Substitutions in a nanobody against a serralysin C-terminal domain protein

The starting design was a nanobody modelled against the peptidase M10 serralysin C-terminal domain-containing protein of Brevundimonas sp. Leaf363. All structures and effects here came from computational prediction, and real binding may differ.

Target: MTGKASSDTFVFTSTADSTVADSDRITDLNDTSDKIDFRQIDGDVNTAGVQGFTIVDSFSGHAGELVLSYDAGTDITSLTVDVNGDGQADMLVRLNGEHESFDRFLFGGG

Starting design: DVQLVESGGGLVQPGGSLRLSCAASESIFKDYDLAWYRQGPGEQRELVAVILAFGNIAYADSVKGRFTISRDNAKNMVYLLMSNLRPEDTAVYYCNRDDQYPWGQGTQVTVSS

Computed backbone of the complex, before any changes:
Amino acid sequence: MTGKASSDTFVFTSTADSTVADSDRITDLNDTSDKIDFRQIDGDVNTAGVQGFTIVDSFSGHAGELVLSYDAGTDITSLTVDVNGDGQADMLVRLNGEHESFDRFLFGGG
Amino acid sequence: DVQLVESGGGLVQPGGSLRLSCAASESIFKDYDLAWYRQGPGEQRELVAVILAFGNIAYADSVKGRFTISRDNAKNMVYLLMSNLRPEDTAVYYCNRDDQYPWGQGTQVTVSS
Repeated sequence: MTGKASSDTFVFTSTADSTVADSDRITDLNDTSDKIDFRQIDGDVNTAGVQGFTIVDSFSGHAGELVLSYDAGTDITSLTVDVNGDGQADMLVRLNGEHESFDRFLFGGG
Repeated sequence: DVQLVESGGGLVQPGGSLRLSCAASESIFKDYDLAWYRQGPGEQRELVAVILAFGNIAYADSVKGRFTISRDNAKNMVYLLMSNLRPEDTAVYYCNRDDQYPWGQGTQVTVSS
């Protein structure tokens, strides 16, 4: 019997940890065992405190949205967030493989 | 085997504008991500703007409000409209699907008096 020693938690402490210009890449994200930890990232910079995120299909112009967008041509999923409500990404993380259904996030605000 | 060809670079004064073009082969899927990158002298290549398959757009902080990425799916073209150019925007600009793919020739943008 093997334990879950290969489970990983990928921690991001601010949007600056993985900017659009210089984004991080997770090459081996496992949808069943790994987590992505955004607890230190405020999902809405216009509201006092730390807010979490809602996973959505596309940005609507509301702060606190997270989009996973898979490109089958490159086999890469792009994770983007909007923290100020302008409908543009404030952070970008590249995930190798198809991860549009990934939901093992840890969010702040609660 | 997908080819991307950049064009539209040139010499421009600070405060000026340029529009870069990226022509993709007819075999590229219309809903693929396409991005502009740049590499200045002695710098690492950085992503400047990306238009994702479902239309979400991301910009580097250094170009937000000055650059606009757009796509014409019927022509398999992606554009980068650069406004209010600064000397630090001087770079070779590349169009690519992702940084794991081979780079094209690029197009030089030089912002100087």

Numbering runs sequentially along each chain, without an antibody scheme. The nanobody's CDR1 lay against target Asp71 and Gly73, while CDR2 touched target Val20, Ser78 and Gln88. In CDR3, Asp98 and Asp99 formed salt bridges with target Arg25, and Asp98 also reached target Arg94. Framework residues met target Ala21, Ala89 and Asp90. Each step was compared with the parent sequence, the best design up to that point.

1. Computed for I57T/Q100I: much weaker binding to the target. Binder Ile57 had only grazed target Gln88 and Ala89, but Gln100 had hydrogen-bonded to target Arg25, which an isoleucine side chain cannot do. The variant had no reliable pose, so its contacts could not be read.

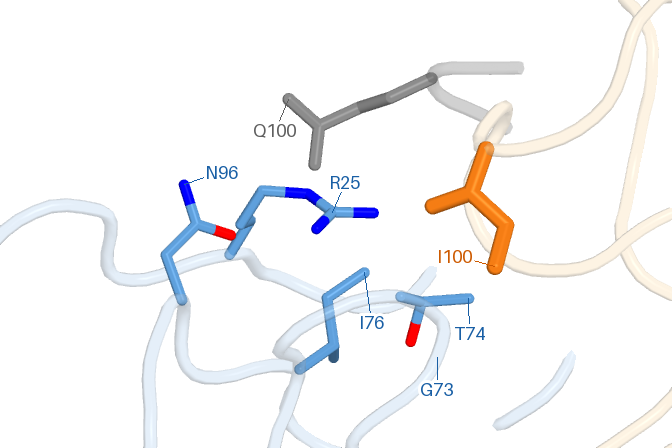
Q100I laid onto the earlier design's pose near target Arg25, Thr74 and Ile76, with the old side chain gray, the new one orange and target residues blue. Here and below, any dashes link polar atoms that lie close in one sampled model; some don't hold up in repeat predictions, and the text doesn't count them.

2. Against the parent sequence, A53G/N56L was computed to be roughly flat for binding. In CDR2, Leu56 packed against target Phe59 and Val67, which asparagine had merely brushed, while Gly53 lost alanine's faint contact with target Ser69. The added hydrophobic contact brought no net gain, and the parent sequence stayed.

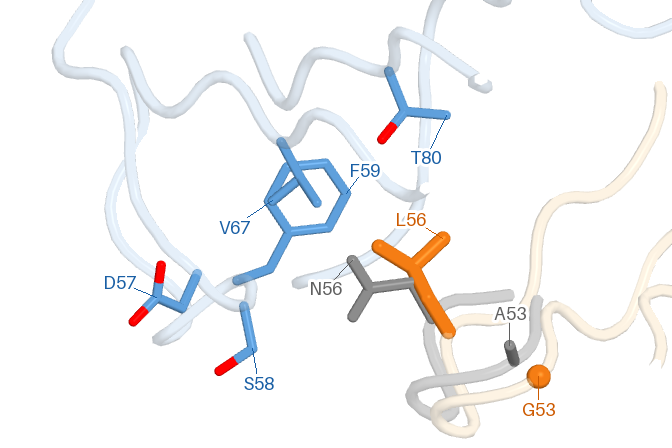
N56L and A53G, with target Phe59, Val67 and Thr80.

3. Given L52Q/Q100N, the variant was expected to fall far short of the parent sequence in binding. Binder Leu52 had rested on target Ser78, and Gln100 on target Arg25. Making the first polar and the second shorter may have disturbed both contacts, but no dependable pose emerged.

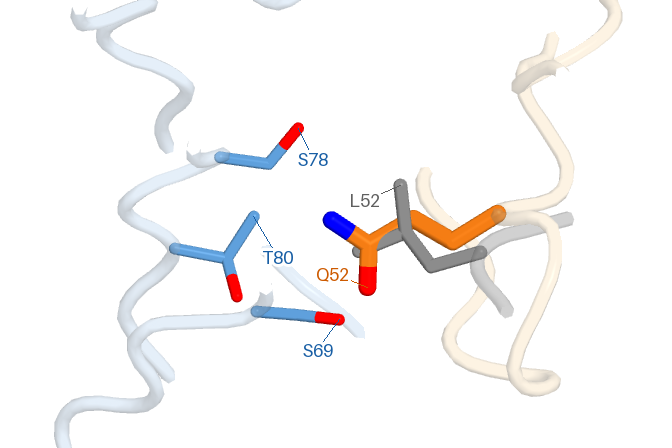
L52Q, with target Ser69, Ser78 and Thr80.

4. In the A58G/Y59L/Y101W variant, the binder's modelled hold was much weaker. Its Ala58 had touched target Val20, its Tyr59 target Gln88, and its Tyr101 target Thr74, with a hydrogen bond to the neighbouring Gly73 backbone. With the placement now uncertain, no single substitution could be blamed.

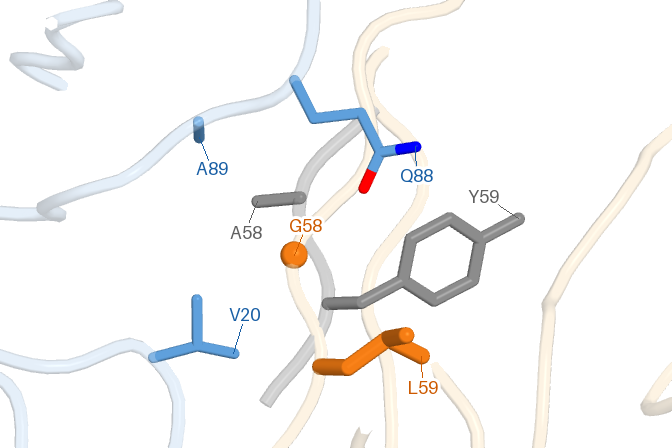
Y59L and A58G, with target Val20, Gln88 and Ala89.

5. In the computational screen, I57Y/Q100D/Y101L was predicted to weaken binding greatly. Aspartate at binder position 100 might seem a natural partner for target Arg25, but it came with a bulkier residue at 57 and the loss of Tyr101's hydroxyl. The model could not settle on a pose.

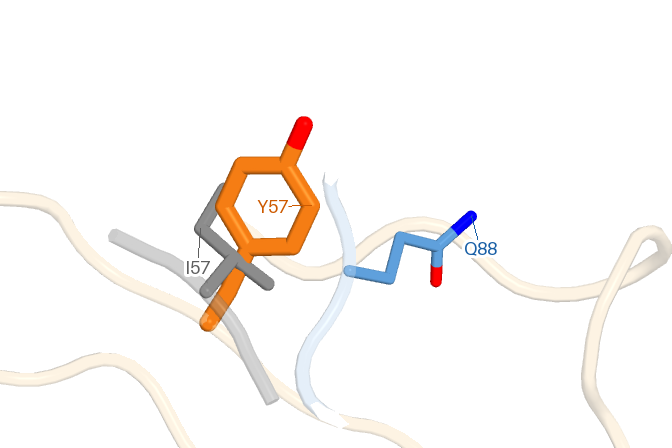
I57Y beside target Gln88.

6. Computed for Y32G/D33Y: far weaker binding. Both original CDR1 residues had packed against target Asp71. Replacing Asp33 removed a like-charge pairing, but glycine at 32 gave up an entire ring and loosened the backbone. No trustworthy pose remained.

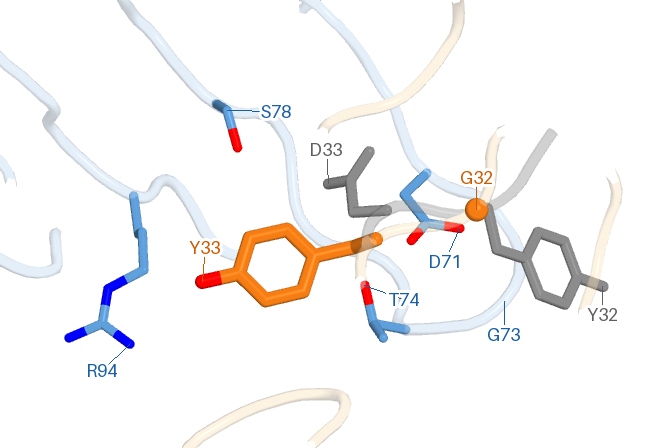
D33Y and Y32G, with target Asp71, Gly73 and Arg94.

7. Compared with the parent sequence, Y32H/Q100H was computed to be strongly negative for binding. Histidine offered a smaller ring than binder Tyr32 had laid on target Asp71 and Gly73, and a stiffer side chain than Gln100 had presented to target Arg25. The uncertain pose left the cause unresolved.

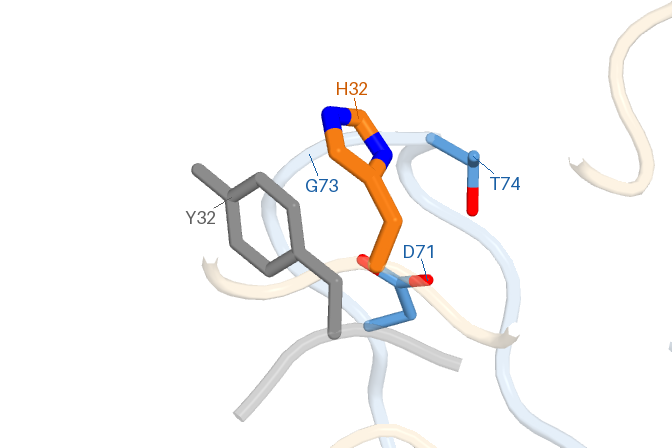
Y32H, with target Asp71, Gly73 and Thr74.

8. Given Y32F/F54K, the variant was expected to far surpass the parent sequence in binding. In CDR2, Phe54 had hardly reached the target, whereas Lys54 formed salt bridges with target Asp57 and Glu100 and hydrogen bonds with target Leu68 and Ser69. Binder Leu52 also gained packing on target Ser69, and Asn56 a hydrogen bond to target Thr80. Since Phe32 touched less than tyrosine had, the likelier source of the gain was the lysine, whose long, positive side chain suited this acidic patch. Both substitutions were carried forward.

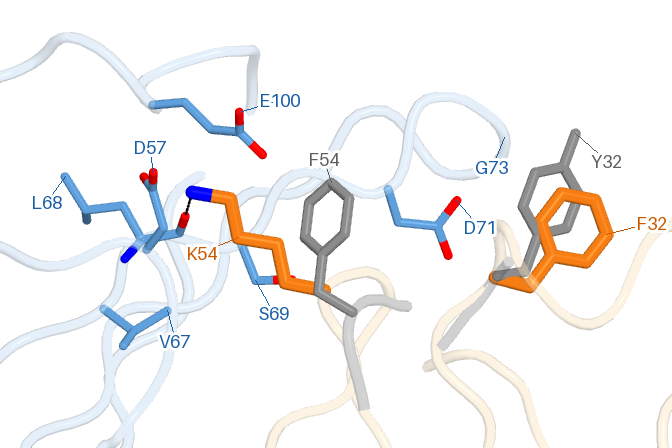
F54K and Y32F, with target Asp57, Leu68, Ser69, Asp71 and Glu100.

9. In the D31L/F32I/A58V variant, the predicted hold was much weaker. Binder Val58 reached target Ala89 as well as Val20, but Leu31 found no lasting partner and Ile32 only skimmed target Asp71. Binder Lys54 lost its salt bridge to target Glu100, suggesting that CDR2 had shifted.

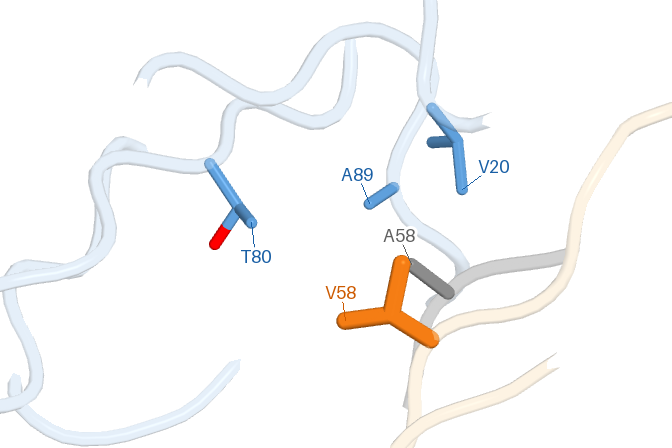
A58V, with target Val20, Thr80 and Ala89.

10. A58L/D98I was predicted to weaken binding sharply. Binder Leu58 added packing on target Ala89 and Leu92, but Ile98 could not keep aspartate's salt bridges to target Arg25 and Arg94. Binder Ala53 also lost a backbone hydrogen bond to target Ser69. The extra hydrophobic contact apparently could not repay these polar losses.

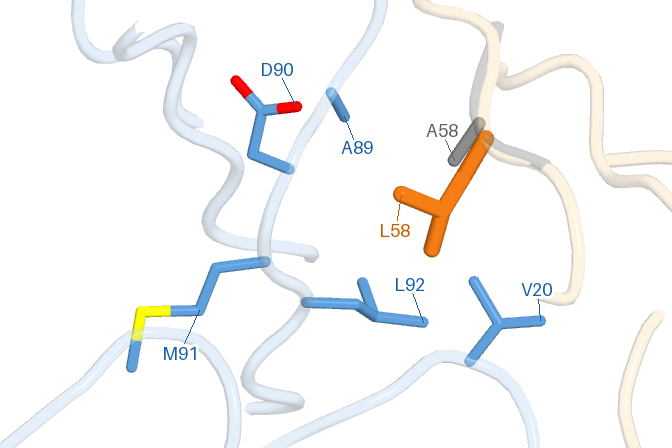
A58L, with target Val20, Ala89 and Leu92.

11. Computed for N56V/A58P/Q100R: tighter binding. Binder Val56 packed on target Phe59, Val67 and Thr80, giving up asparagine's hydrogen bond to the last. Pro58 touched target Ala89 as well as Val20, and its ring may have stiffened CDR2, although binder Ile57 lost a backbone hydrogen bond to target Ala89. Arg100 hydrogen-bonded to the backbone of target Thr74 and packed on target Ile76, but brought a positive charge close to target Arg25. The three substitutions, their shares unknown, entered the parent sequence together.

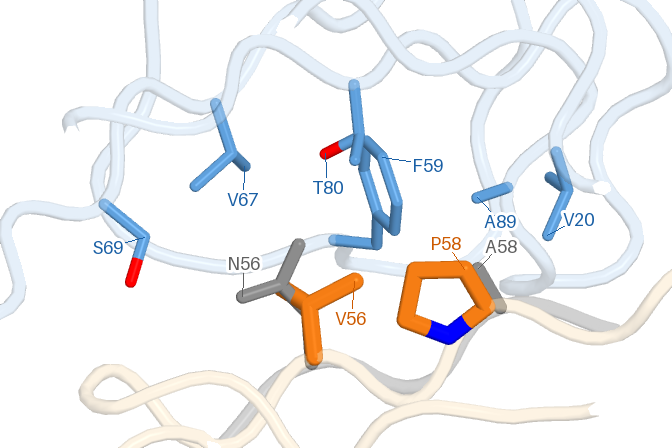
N56V and A58P, with target Val20, Phe59, Val67, Thr80 and Ala89.

12. Relative to the parent sequence, P58A/D98E/Y101E was computed to be negative for binding. Binder Ala58 no longer packed on target Ala89, the longer Glu98 paired with target Arg94 instead of Arg25, and Glu101 lost tyrosine's contacts with target Gly73 and Thr74. Framework contacts with target Ala21 also lapsed. A new salt bridge from binder Arg97 to target Asp71 did not appear to compensate.

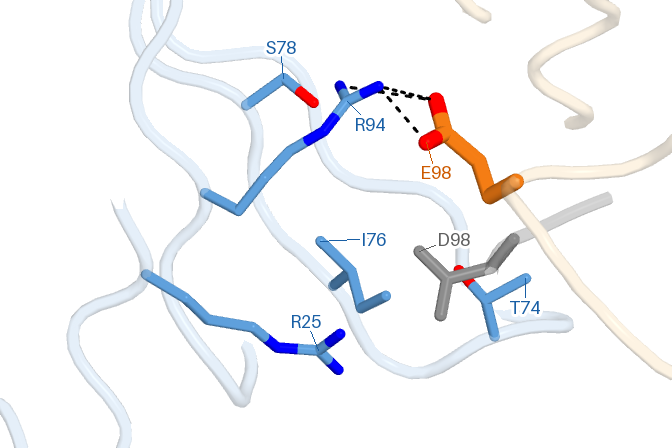
D98E, with target Arg25, Ile76 and Arg94.

13. Given V50L/L52F/R100S, the variant was expected to bind far less well than the parent sequence. Larger CDR2 side chains may have crowded the target strands around Ser69, Ser78 and Leu92, while serine was probably too short for arginine's contacts with target Thr74 and Ile76. Without a credible pose, neither idea could be checked.

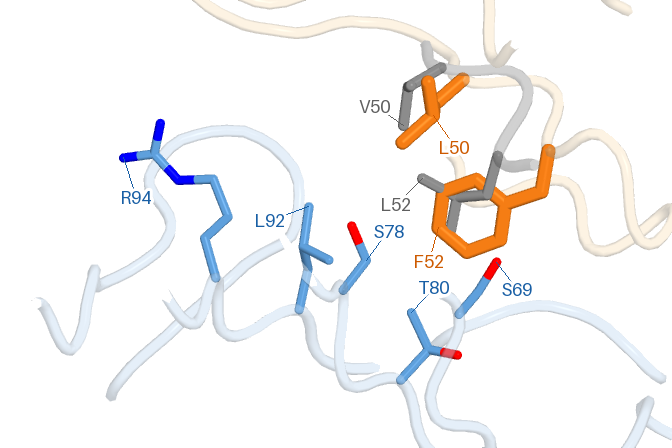
L52F and V50L, with target Ser69, Ser78, Leu92 and Arg94.

14. In the Y59D/D99K variant, the modelled hold was much weaker. Binder Asp59 made a backbone hydrogen bond with target Ala89 but sat near the like charges of target Asp86 and Asp90. Lys99 reversed a charge and forfeited the salt bridge to target Arg25. Both substitutions plausibly worsened the electrostatic match, and framework contacts with target Ala21 were lost too.

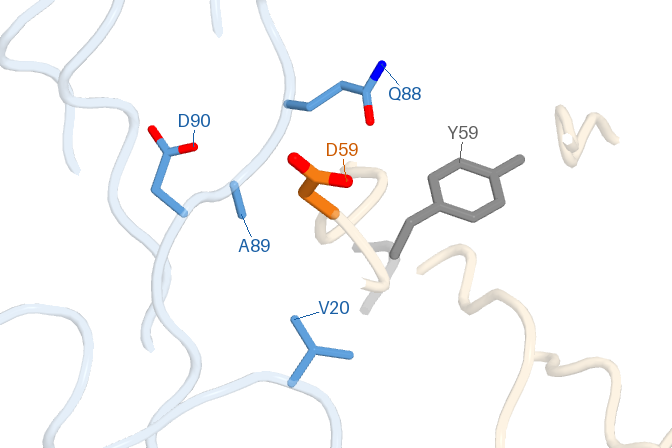
Y59D, with target Gln88, Ala89 and Asp90.

15. Y59I/R97L was predicted to weaken binding markedly. Binder Ile59 remained as peripheral as tyrosine had been. In CDR3, Leu97 kept the packing on target Thr74 but lost arginine's hydrogen bond to the backbone of target Gly73. Other CDR3 residues gained polar contacts while the framework let go of target Ala21, so the contacts only partly explained so large a drop.

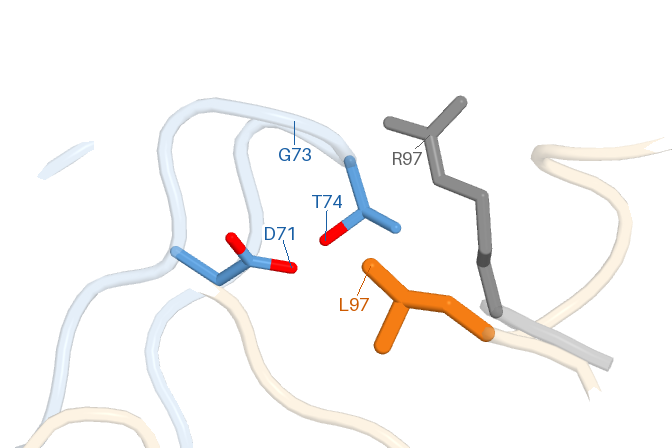
R97L, with target Asp71, Gly73 and Thr74.

16. Computed for D31M/R100Q: tighter binding. The restored Gln100 kept the hydrogen bond to the backbone of target Thr74 without placing a positive charge beside target Arg25. Met31 made no persistent contact, though it removed a negative charge near target Asp71. Binder Phe32, Lys54 and Asp98 gained packing on target Asp71, Leu68 and Ile76, respectively. Relief of repulsion at either site may have helped, and both substitutions were kept.

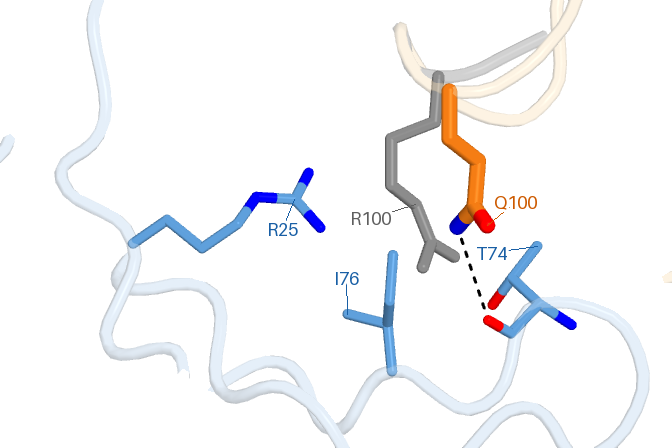
R100Q, with target Arg25, Thr74 and Ile76.

The best design overall carried D31M/Y32F/F54K/N56V/A58P. It had a confidently modelled interface and was predicted to bind far better than the starting design.

Final design: DVQLVESGGGLVQPGGSLRLSCAASESIFKMFDLAWYRQGPGEQRELVAVILAKGVIPYADSVKGRFTISRDNAKNMVYLLMSNLRPEDTAVYYCNRDDQYPWGQGTQVTVSS

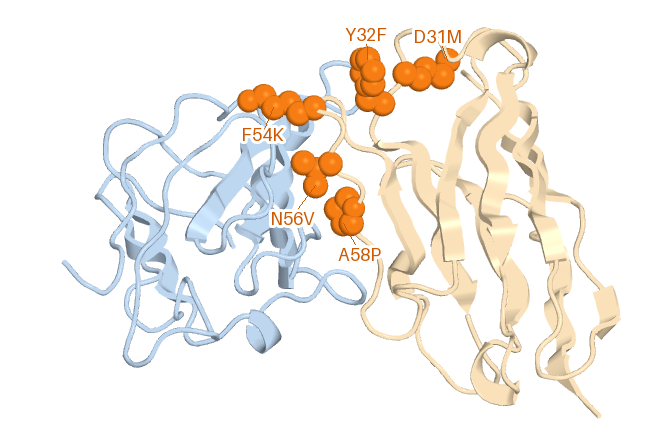
The whole final complex, with the target pale blue, the binder pale orange and side chains that differ from the start as orange spheres.

Because substitutions always came in groups, the preferences at individual positions remain inferences. The predictions favored matching the target's charges: lysine at binder position 54 for target Asp57 and Glu100, aspartates at 98 and 99 for target Arg25, and Arg97 and Lys64 for target Asp71 and Asp90. They also favored modestly sized nonpolar side chains in CDR2, with Leu52 on target Ser69 and Ser78, Val56 on target Phe59 and Val67, and Pro58 on target Val20 and Ala89. Binder Phe32, Gln100 and Tyr101 suited the target stretch from Asp71 to Thr74, and framework contact with target Ala21 was worth preserving. The predictions argued against stripping CDR3 of its charges, placing an acid at binder position 59, or adding hydrophobic bulk at the expense of salt bridges and backbone hydrogen bonds.